Nanobody mutants against a Hyphomicrobiales acylphosphatase

Target acylphosphatase: MRARATMVFRGVFAPESFAEFMRHRAARLSIAARPRRLEDARIEVEVEGDADLVDMFEMACSLGPLDCLVLDVERVGSEPGSRR

Starting nanobody (numbered sequentially, not by an antibody scheme): EVQLVESGGGLVQAGGSLRLSCAASGFTISGDAMDWYRQAPGKQRVVVASIIGSSWREYSNSVKGRFTISRDNAKNTVYLQMNSLKPEDTAVYYCAAWDNESDPDAYDYWGQGTQVTVSS

This is the structural model for those sequences.
């Protein structure tokens, strides 16, 4: 099943470190991830791909790299009822 | 009123350079993702460069190493420096802005485009 969503991560970020983490994980999962906002407290990324792999991407990014602390994640747009 | 106006296109010989500008009015371009797309005759519009946040840049493989996207917040303008131009770069170039206050799945604003023609 295909999913398209924007994920909003809130926390304490090194934005370029988190962006590189997202790029690496999206490549390994064969999903599209396009950063749309990269700030110290807020990251927004547009993602598209297989729904299970998008879920795995979200889970991986919620752990994040060592220099980032993820406090919250939500999806906006196409799948409001599929939150975890 | 939000407007994006591209300029700087023209006719150039292969190997040459051009700098495109995208002047924004009606909103501030800080923080938002800004993209350059191009559409070659008979082809679909495709993204070639993006700038997100203060310094994160992404490029398509076809332009990596030759094109540079940049932003001047004081002038509310995004640029595309195009070096080592090839005939395959011939296209109408569009800038697009992401508006995170409305629909995160779609670009809300597009310019009218500027023609770039690279002769061999």
């Amino acid at each position: 099943m295909r999913a398209r969503a924007t994920m909003v991560f809130r926390g304490v970020f090194a934005p370029e470190s988190f962006a590189e983490f997202m790029r690496h994980r999206a490549a390994r999962l064969s999903i599209a991830a396009r950063p749309r906002r990269l700030e110290d407290a807020r990251i927004e990324v547009e993602v598209e791909g297989d729904a299970d792999l998008v879920d795995m991407f979200e889970m991986a990014c919620s752990l994040g790299p060592l220099d980032c602390l993820v406090l919250d994640v939500e999806r906006v747009g196409s799948e409001p009822g599929s939150r975890r | 009123e939000v407007q994006l106006v591209e300029s700087g296109g023209g006719l150039v010989q292969a190997g040459g350079s051009l700098r495109l500008s995208c002047a924004a009015s009606g909103f501030t371009i800080s923080g938002d993702a800004m993209d350059w797309y191009r559409q070659a005759p008979g082809k679909q519009r495709v993204v070639v460069a993006s700038i997100i946040g203060s310094s994160w840049r992404e490029y398509s493989n076809s332009v990596k190493g030759r094109f540079t996207i940049s932003r001047d917040n004081a002038k509310n303008t995004v640029y595309l420096q195009m070096n080592s131009l090839k005939p395959e770069d011939t296209a109408v170039y569009y800038c697009a802005a992401w508006d995170n206050e409305s629909d995160p799945d779609a670009y809300d604003y597009w310019g009218q485009g500027t023609q770039v023609t690279v002769s061999s």

Every structure described here, and every gain, loss or lack of change, was estimated by computation rather than measured.

1. Arg57Trp was predicted to be strongly deleterious. Arg57, in the binder's CDR2, had no consistent contact with the target, and the mutant could not be placed on the target reliably. The contacts therefore did not explain the loss, and the starting design remained the current lead.

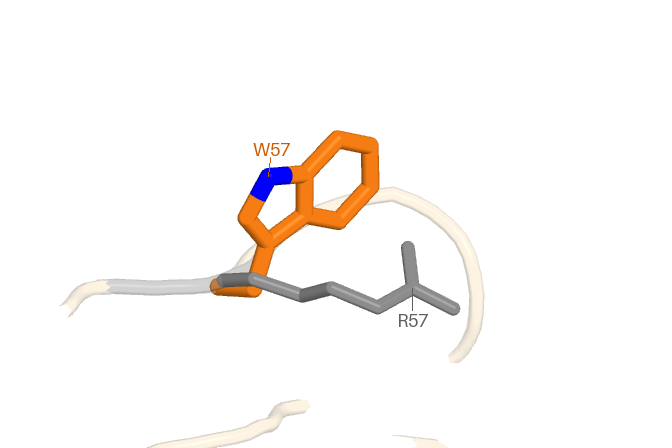
Arg57Trp overlaid on the earlier pose, with the old side chain gray and the new one orange; target residues, blue in other close-ups, are too distant to appear. Dashes in these pictures mark polar contacts in a single prediction; only those that persist from model to model count as bonds in the text.

2. Trp98Tyr, in CDR3, was expected to enhance affinity, and the mutant became the current lead. Tryptophan had rested against target Arg36. Tyrosine kept that contact and added a hydrogen bond to target Glu44, probably suiting the site because it offers both a flat ring for the arginine and a hydroxyl for the carboxylate.

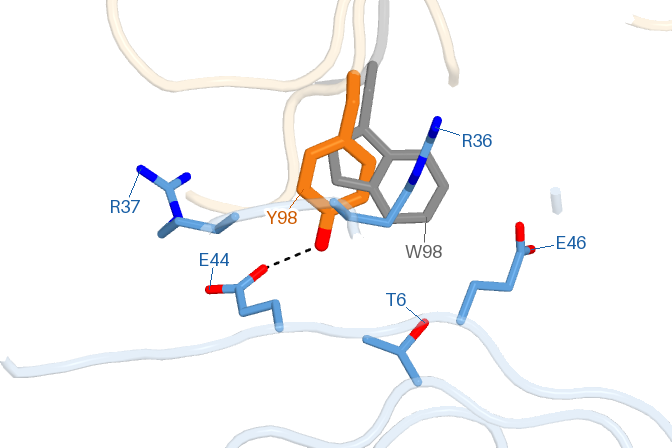
Trp98Tyr with target Thr6, Arg36, Arg37, Glu44 and Glu46.

3. Asn100Arg was predicted to be neutral and was not kept. In CDR3, Asn100 had hydrogen-bonded to target Glu44, whereas the longer arginine only grazed target Arg37. That hydrogen bond could apparently be given up at little net cost.

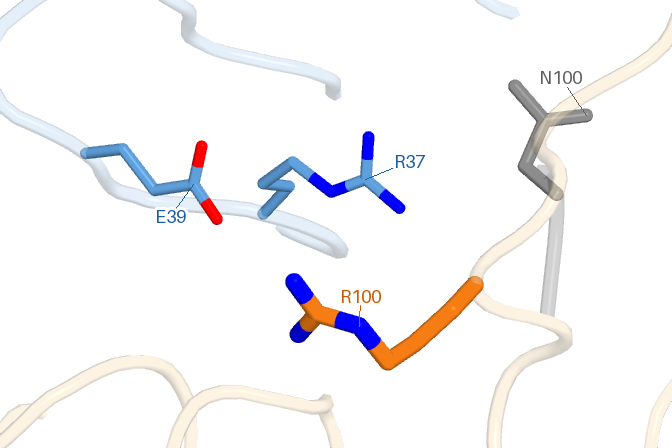
Asn100Arg with target Arg37 and Glu39, the earlier binder overlaid on the new pose.

4. Pro104Tyr, also in CDR3, was predicted to be beneficial and was carried forward. Proline had made glancing contact with target Val76, and tyrosine only brushed target Val76 and Gly77. Next door, binder Asp103 gained salt bridges to target Arg10 and Arg42, although it also approached the like charge of target Glu44. Removing proline's backbone constraint may have let the loop settle differently.

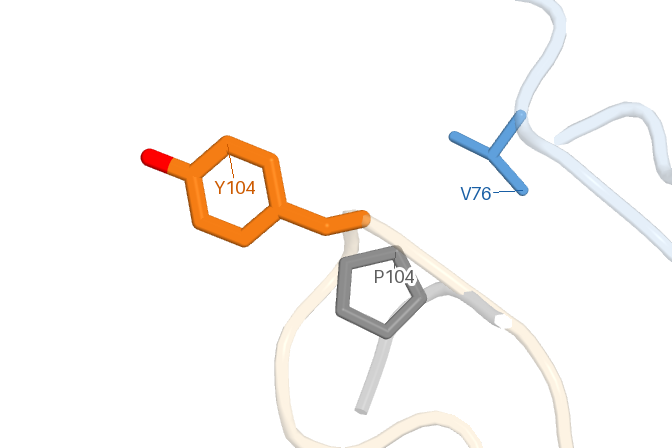
Pro104Tyr beside target Val76.

5. Asp32Gln/Ser54Lys/Asn100Arg was expected to leave affinity about the same, so the current lead stood. In CDR1, Gln32 gave up a salt bridge to target Arg37 but removed a negative charge near target Glu39. CDR2 position 54 made no lasting contact before or after. Arg100 replaced the hydrogen bond to target Glu44 with a salt bridge and lay against target Val76. Binder Asp103 exchanged one acidic target neighbour, Glu44, for another, Glu74, while gaining contact with target Val76 and a backbone hydrogen bond to target Gly77. Gains and losses may have cancelled.

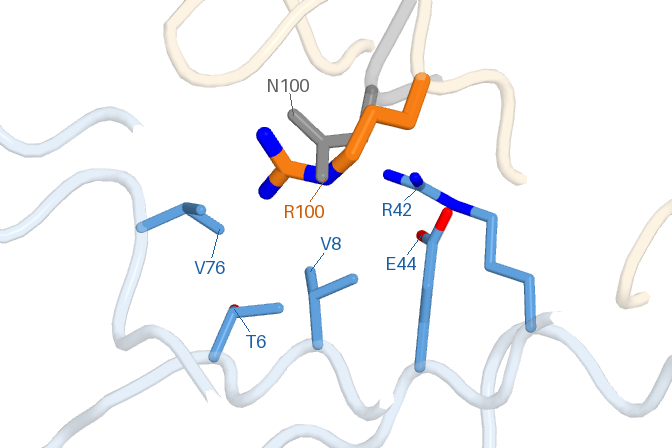
Asn100Arg with target Thr6, Val8, Arg42, Glu44 and Val76.

6. Ser30Gly/Asp32Gln/Asn100Arg was predicted to be beneficial, and all three edits entered the current lead. Gln32 again shed both the salt bridge to target Arg37 and the repulsion from target Glu39. Arg100 formed a salt bridge with target Glu44, and both touched and hydrogen-bonded to target Thr6. Binder Gly31 gained a backbone hydrogen bond with target Leu38, while binder Asp103 left target Arg42 and Glu44 for Glu74 and Val76. Position 30 held no contact in either form. Glycine there may have helped CDR1 approach the target strand, but no mutant tested it alone.

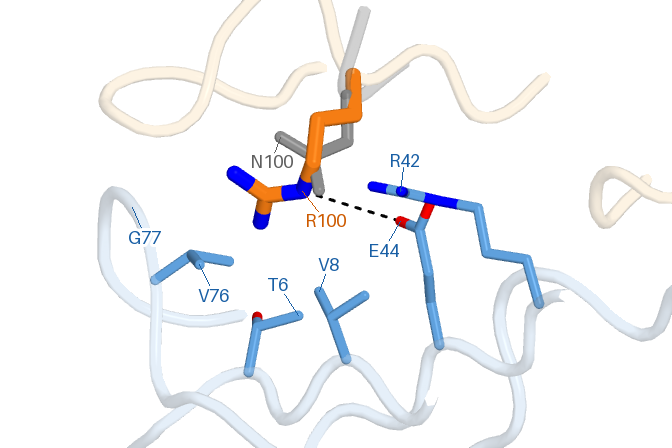
Asn100Arg with target Thr6, Val8, Arg42, Glu44, Val76 and Gly77.

7. Ala33Trp/Trp56Met/Asp108Trp was expected to reduce affinity sharply. In the current lead, Ala33 of CDR1 lay against target Arg36 and shared a backbone hydrogen bond with it. Trp56 of CDR2 covered target Ala19, Glu20, Arg23 and Leu38, and Asp108 of CDR3 skimmed target Ser82 and Arg83. The mutant yielded no dependable binding geometry, so its contacts could not be compared or the loss divided among the edits.

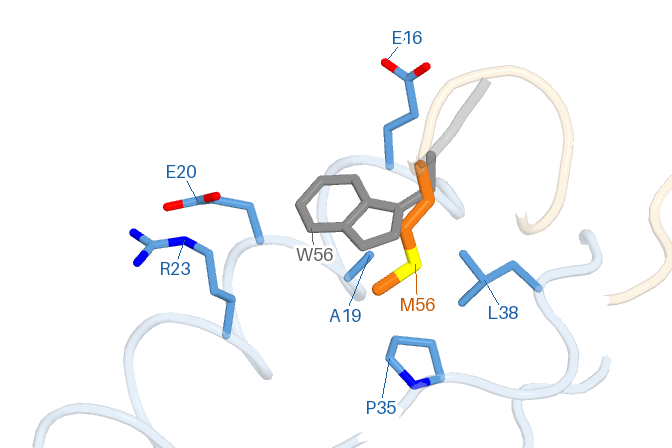
Trp56Met overlaid on the earlier pose, with target Glu16, Ala19, Glu20, Arg23, Pro35 and Leu38.

8. A strongly deleterious effect was predicted for Ile52Thr/Asp103Glu/Tyr107Phe. Ile52 of CDR2 had spanned the target strand from Pro35 to Leu38, but the smaller, polar threonine reached only Pro35. In CDR3, Glu103 traded contacts with target Val76 and Gly77 for a salt bridge to target Arg10, and Phe107 settled against target Arg83. The binder shifted, making some new contacts but losing the backbone hydrogen bonds of its Gly31 and Ala33 and the salt bridge from its Asp35 to target Arg34. The poorer fit along the strand probably outweighed the gains.

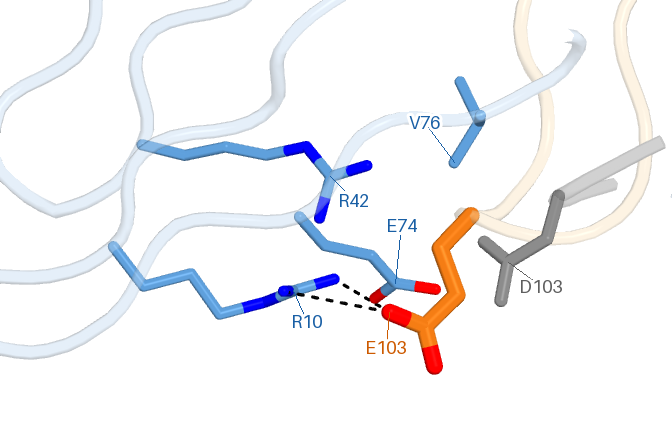
Asp103Glu with target Arg10, Arg42, Glu74 and Val76.

9. Ile52Met was expected to reduce affinity. Methionine still met target Pro35, Arg36 and Leu38 but no longer Arg37. Binder Asp103 lost its backbone hydrogen bond to target Gly77, and new polar contacts with target Glu16 and Arg42 did not compensate. Branched isoleucine may fit this strand more snugly than a flexible chain of similar size.

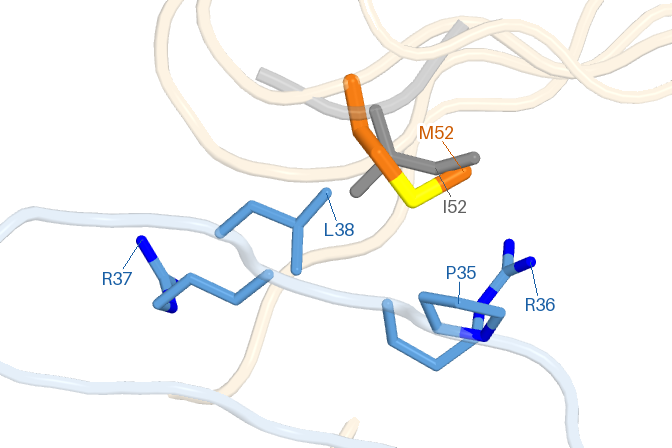
Ile52Met with target Pro35, Arg36, Arg37 and Leu38.

10. For Asp108Thr the prediction was neutral, and the edit was not adopted. Aspartate had lightly touched target Ser82 and Arg83, while Thr108 made backbone hydrogen bonds with target Gly81 and Arg83. These lie near the target's C-terminus, where bonds to a possibly mobile tail may be worth little.

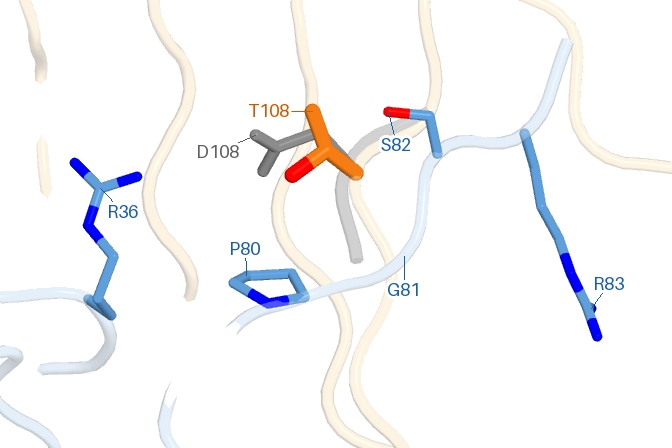
Asp108Thr with target Arg36, Pro80, Gly81, Ser82 and Arg83.

11. Trp56Asn was predicted to be highly deleterious. Tryptophan had linked Ala19, Glu20 and Arg23 on the target helix with Leu38 on the target strand, and asparagine kept only Leu38. Hydrogen bonds from binder Tyr37 to target Arg34 and from binder Asp103 to target Gly77 also disappeared. A small amide presumably could not cover the surface that the indole ring had buried.

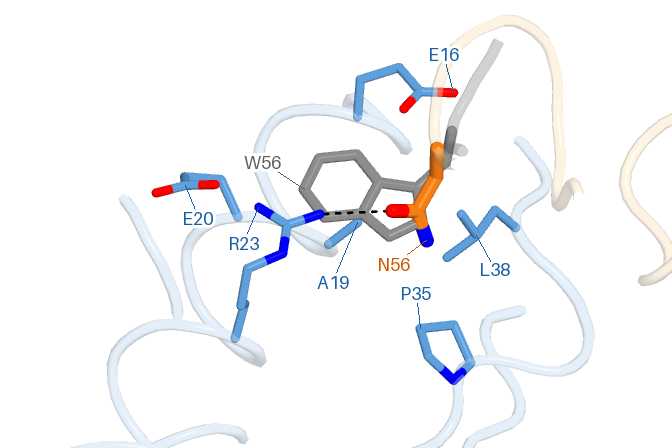
Trp56Asn with target Glu16, Ala19, Glu20, Arg23, Pro35 and Leu38.

12. A large reduction in affinity was expected from Gly31Arg. Glycine had made a backbone hydrogen bond with target Leu38, whereas arginine found no stable partner, even with target Glu39 nearby. The bond may require a close approach or a backbone shape that a side chain hinders.

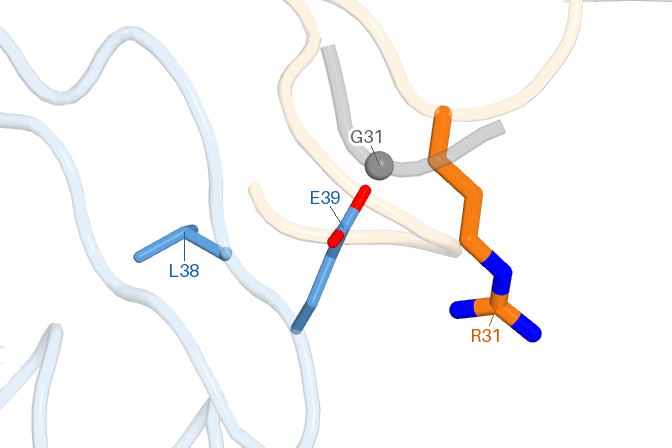
Gly31Arg beside target Leu38 and Glu39.

13. Trp56Met on its own was predicted to be strongly deleterious. Methionine kept target Ala19 and Leu38 and added Pro35, but lost Glu20 and Arg23 on the target helix. Taken with Trp56Asn, this suggested that the site needed the breadth of the ring and that hydrophobicity alone was insufficient.

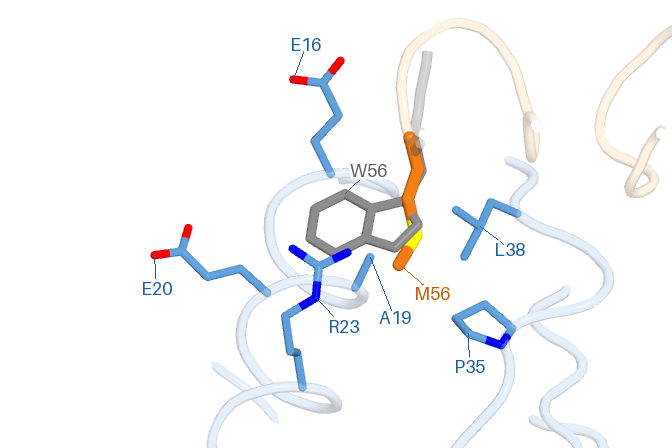
Trp56Met with target Glu16, Ala19, Glu20, Arg23, Pro35 and Leu38.

14. The Gly31Glu/Ser55Asp/Tyr107Phe mutant was expected to have reduced affinity. Glu31 lost the backbone bond to target Leu38 and only grazed that residue and its neighbour Glu39. In CDR2, Asp55 lost serine's hydrogen bond to target Glu16, and in CDR3, Phe107 lost a faint contact with target Arg83. Both new carboxylates sat near target glutamates, so repulsion may have contributed, though the effects could not be separated.

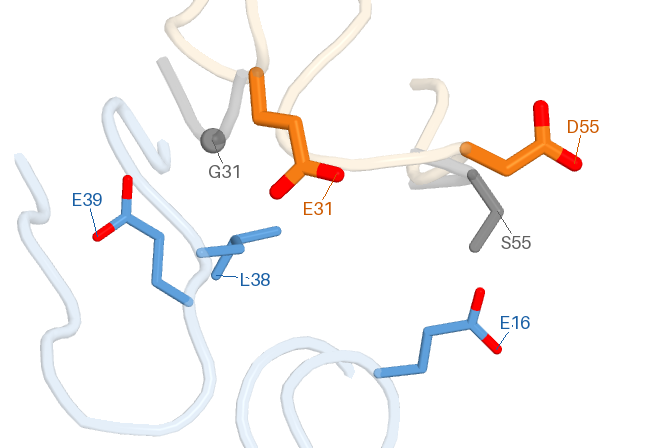
Gly31Glu and Ser55Asp with target Glu16, Leu38 and Glu39.

15. Gly31Asn was predicted to be deleterious, though less so than Gly31Arg. Asparagine rested against target Glu39, but the backbone bond to target Leu38 was again absent. Its loss with positive, negative and neutral side chains pointed to geometry more than charge.

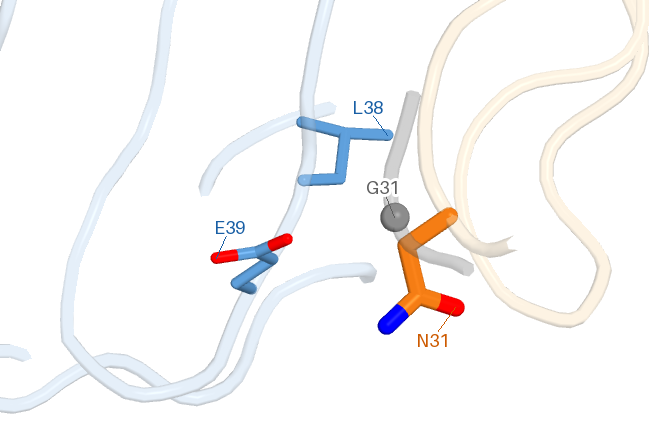
Gly31Asn beside target Leu38 and Glu39.

16. Gln32Phe/Ile52Pro/Tyr107Leu was expected to reduce affinity greatly. Gln32 and Tyr107 had been marginal to the interface, while Ile52 had lain along target Pro35 to Leu38. Proline, which lacks a backbone NH, may have distorted CDR2, but the mutant gave no reliable complex in which to check this.

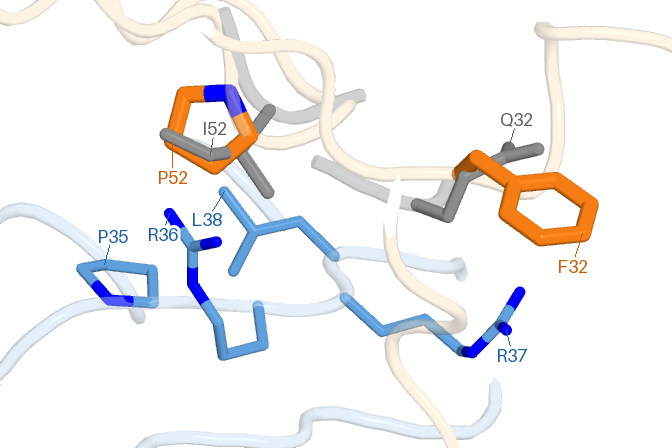
Ile52Pro and Gln32Phe overlaid on the earlier pose, with target Pro35, Arg36, Arg37 and Leu38.

17. The prediction for Tyr98Leu/Arg100Thr/Tyr109Arg, all in CDR3, was strongly deleterious. Leu98 lost target Glu44 and scarcely reached target Arg36. Thr100 touched target Arg36 but gave up target Thr6, and held target Glu44 by a hydrogen bond in place of the salt bridge. Position 109 stayed out of regular contact. The binder shifted, and its Asp35 and Tyr37 both released target Arg34, suggesting that the disruption spread beyond the loop.

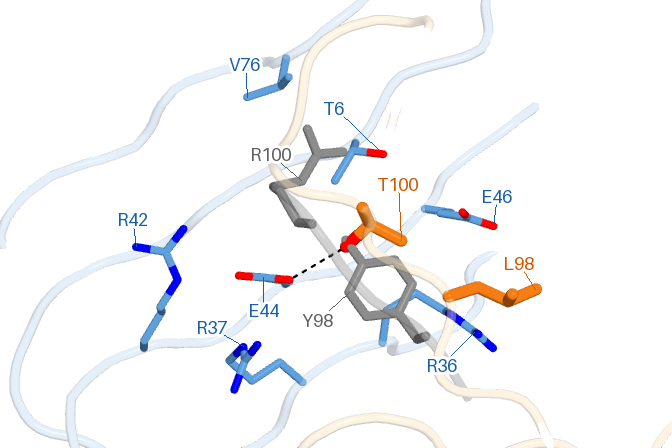
Arg100Thr and Tyr98Leu with target Thr6, Arg36, Arg37, Arg42, Glu44, Glu46 and Val76.

18. Ser55Met/Tyr98Lys/Asp108Ile was expected to reduce affinity steeply. Met55 touched target Glu16 without serine's hydrogen bond, and Ile108 lost the light contact with the target's tail. Lys98 formed a salt bridge with target Glu46 in place of tyrosine's contacts with target Arg36 and Glu44. Binder Asp99 also paired with target Arg37, but the bonds to target Arg34 and the salt bridge from binder Arg100 to target Glu44 were lost. The new ion pairs seemed a poor exchange for the old network.

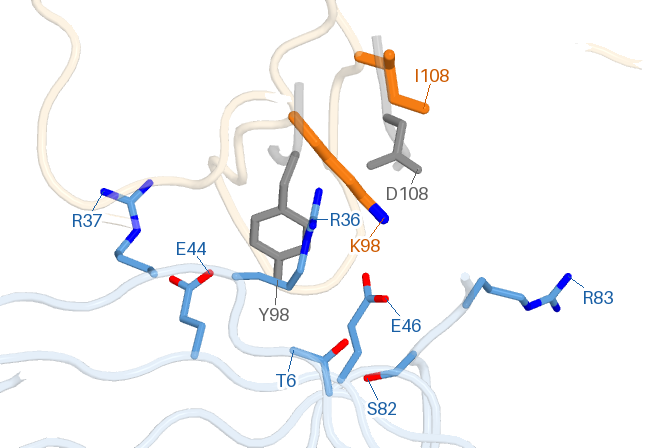
Tyr98Lys and Asp108Ile with target Thr6, Arg36, Arg37, Glu44, Glu46, Ser82 and Arg83.

19. Tyr98Asp was predicted to be highly deleterious. Aspartate formed a salt bridge with target Arg36 but lost the ring's packing and the hydrogen bond to target Glu44. Binder Asp35 and Tyr37 again let go of target Arg34, and binder Trp56 lost target Glu20. Matching the arginine's charge apparently could not replace an aromatic ring that served both of its target neighbours.

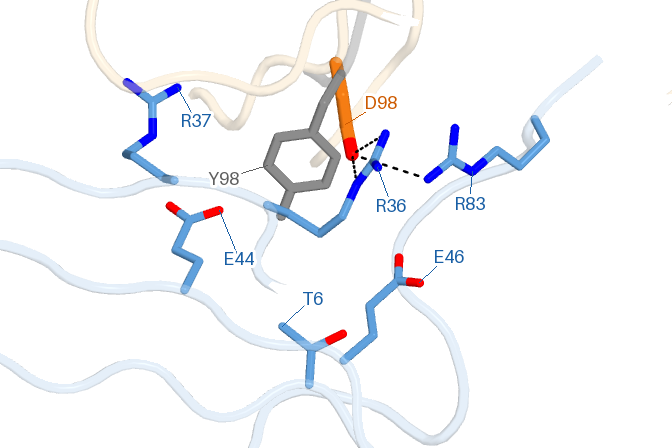
Tyr98Asp with target Thr6, Arg36, Arg37, Glu44, Glu46 and Arg83.

The best design overall was mutant 6, which carried Ser30Gly/Asp32Gln/Trp98Tyr/Asn100Arg/Pro104Tyr relative to the start. It was predicted to be far better than the starting nanobody, and its interface was modelled with confidence.

Final nanobody: EVQLVESGGGLVQAGGSLRLSCAASGFTIGGQAMDWYRQAPGKQRVVVASIIGSSWREYSNSVKGRFTISRDNAKNTVYLQMNSLKPEDTAVYYCAAYDRESDYDAYDYWGQGTQVTVSS

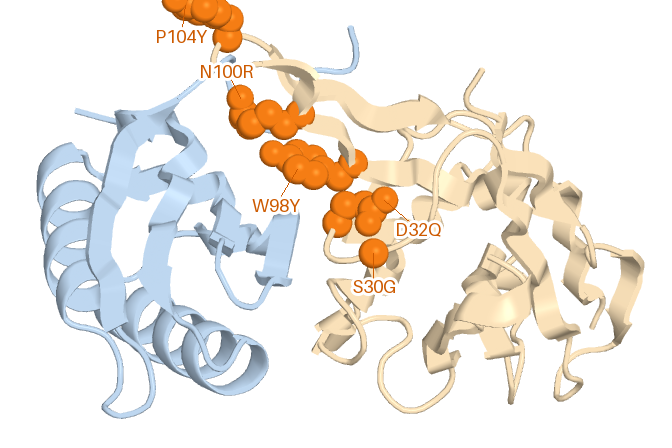
The final complex, with the target pale blue, the binder pale orange and side chains that differ from the start as orange spheres.

The predictions favored a binder that lay closely along the target strand from Arg34 to Leu38. Binder Gly31 and Ala33 supplied backbone hydrogen bonds, acidic Asp35 paired with target Arg34 and Arg36, framework Tyr37 hydrogen-bonded to target Arg34, and branched, hydrophobic Ile52 covered the strand. At the target helix, the preferred design placed a broad aromatic, Trp56, beside a small hydrogen-bonding residue, Ser55. In CDR3, the predictions favored tyrosine at 98, which engaged both target Arg36 and Glu44, and tyrosine over proline at 104. Binder Arg100 reached target Thr6 and Glu44, but like Gly30 and Gln32 it was favored only as part of a combination.

The predictions argued against adding a side chain at binder position 31, shrinking Trp56, replacing Ile52, removing the ring at 98 or putting tryptophan at 57. Extra bonds to the target's tail brought no predicted benefit, and new salt bridges did not rescue mutants that had lost packing and hydrogen bonds at the centre of the interface.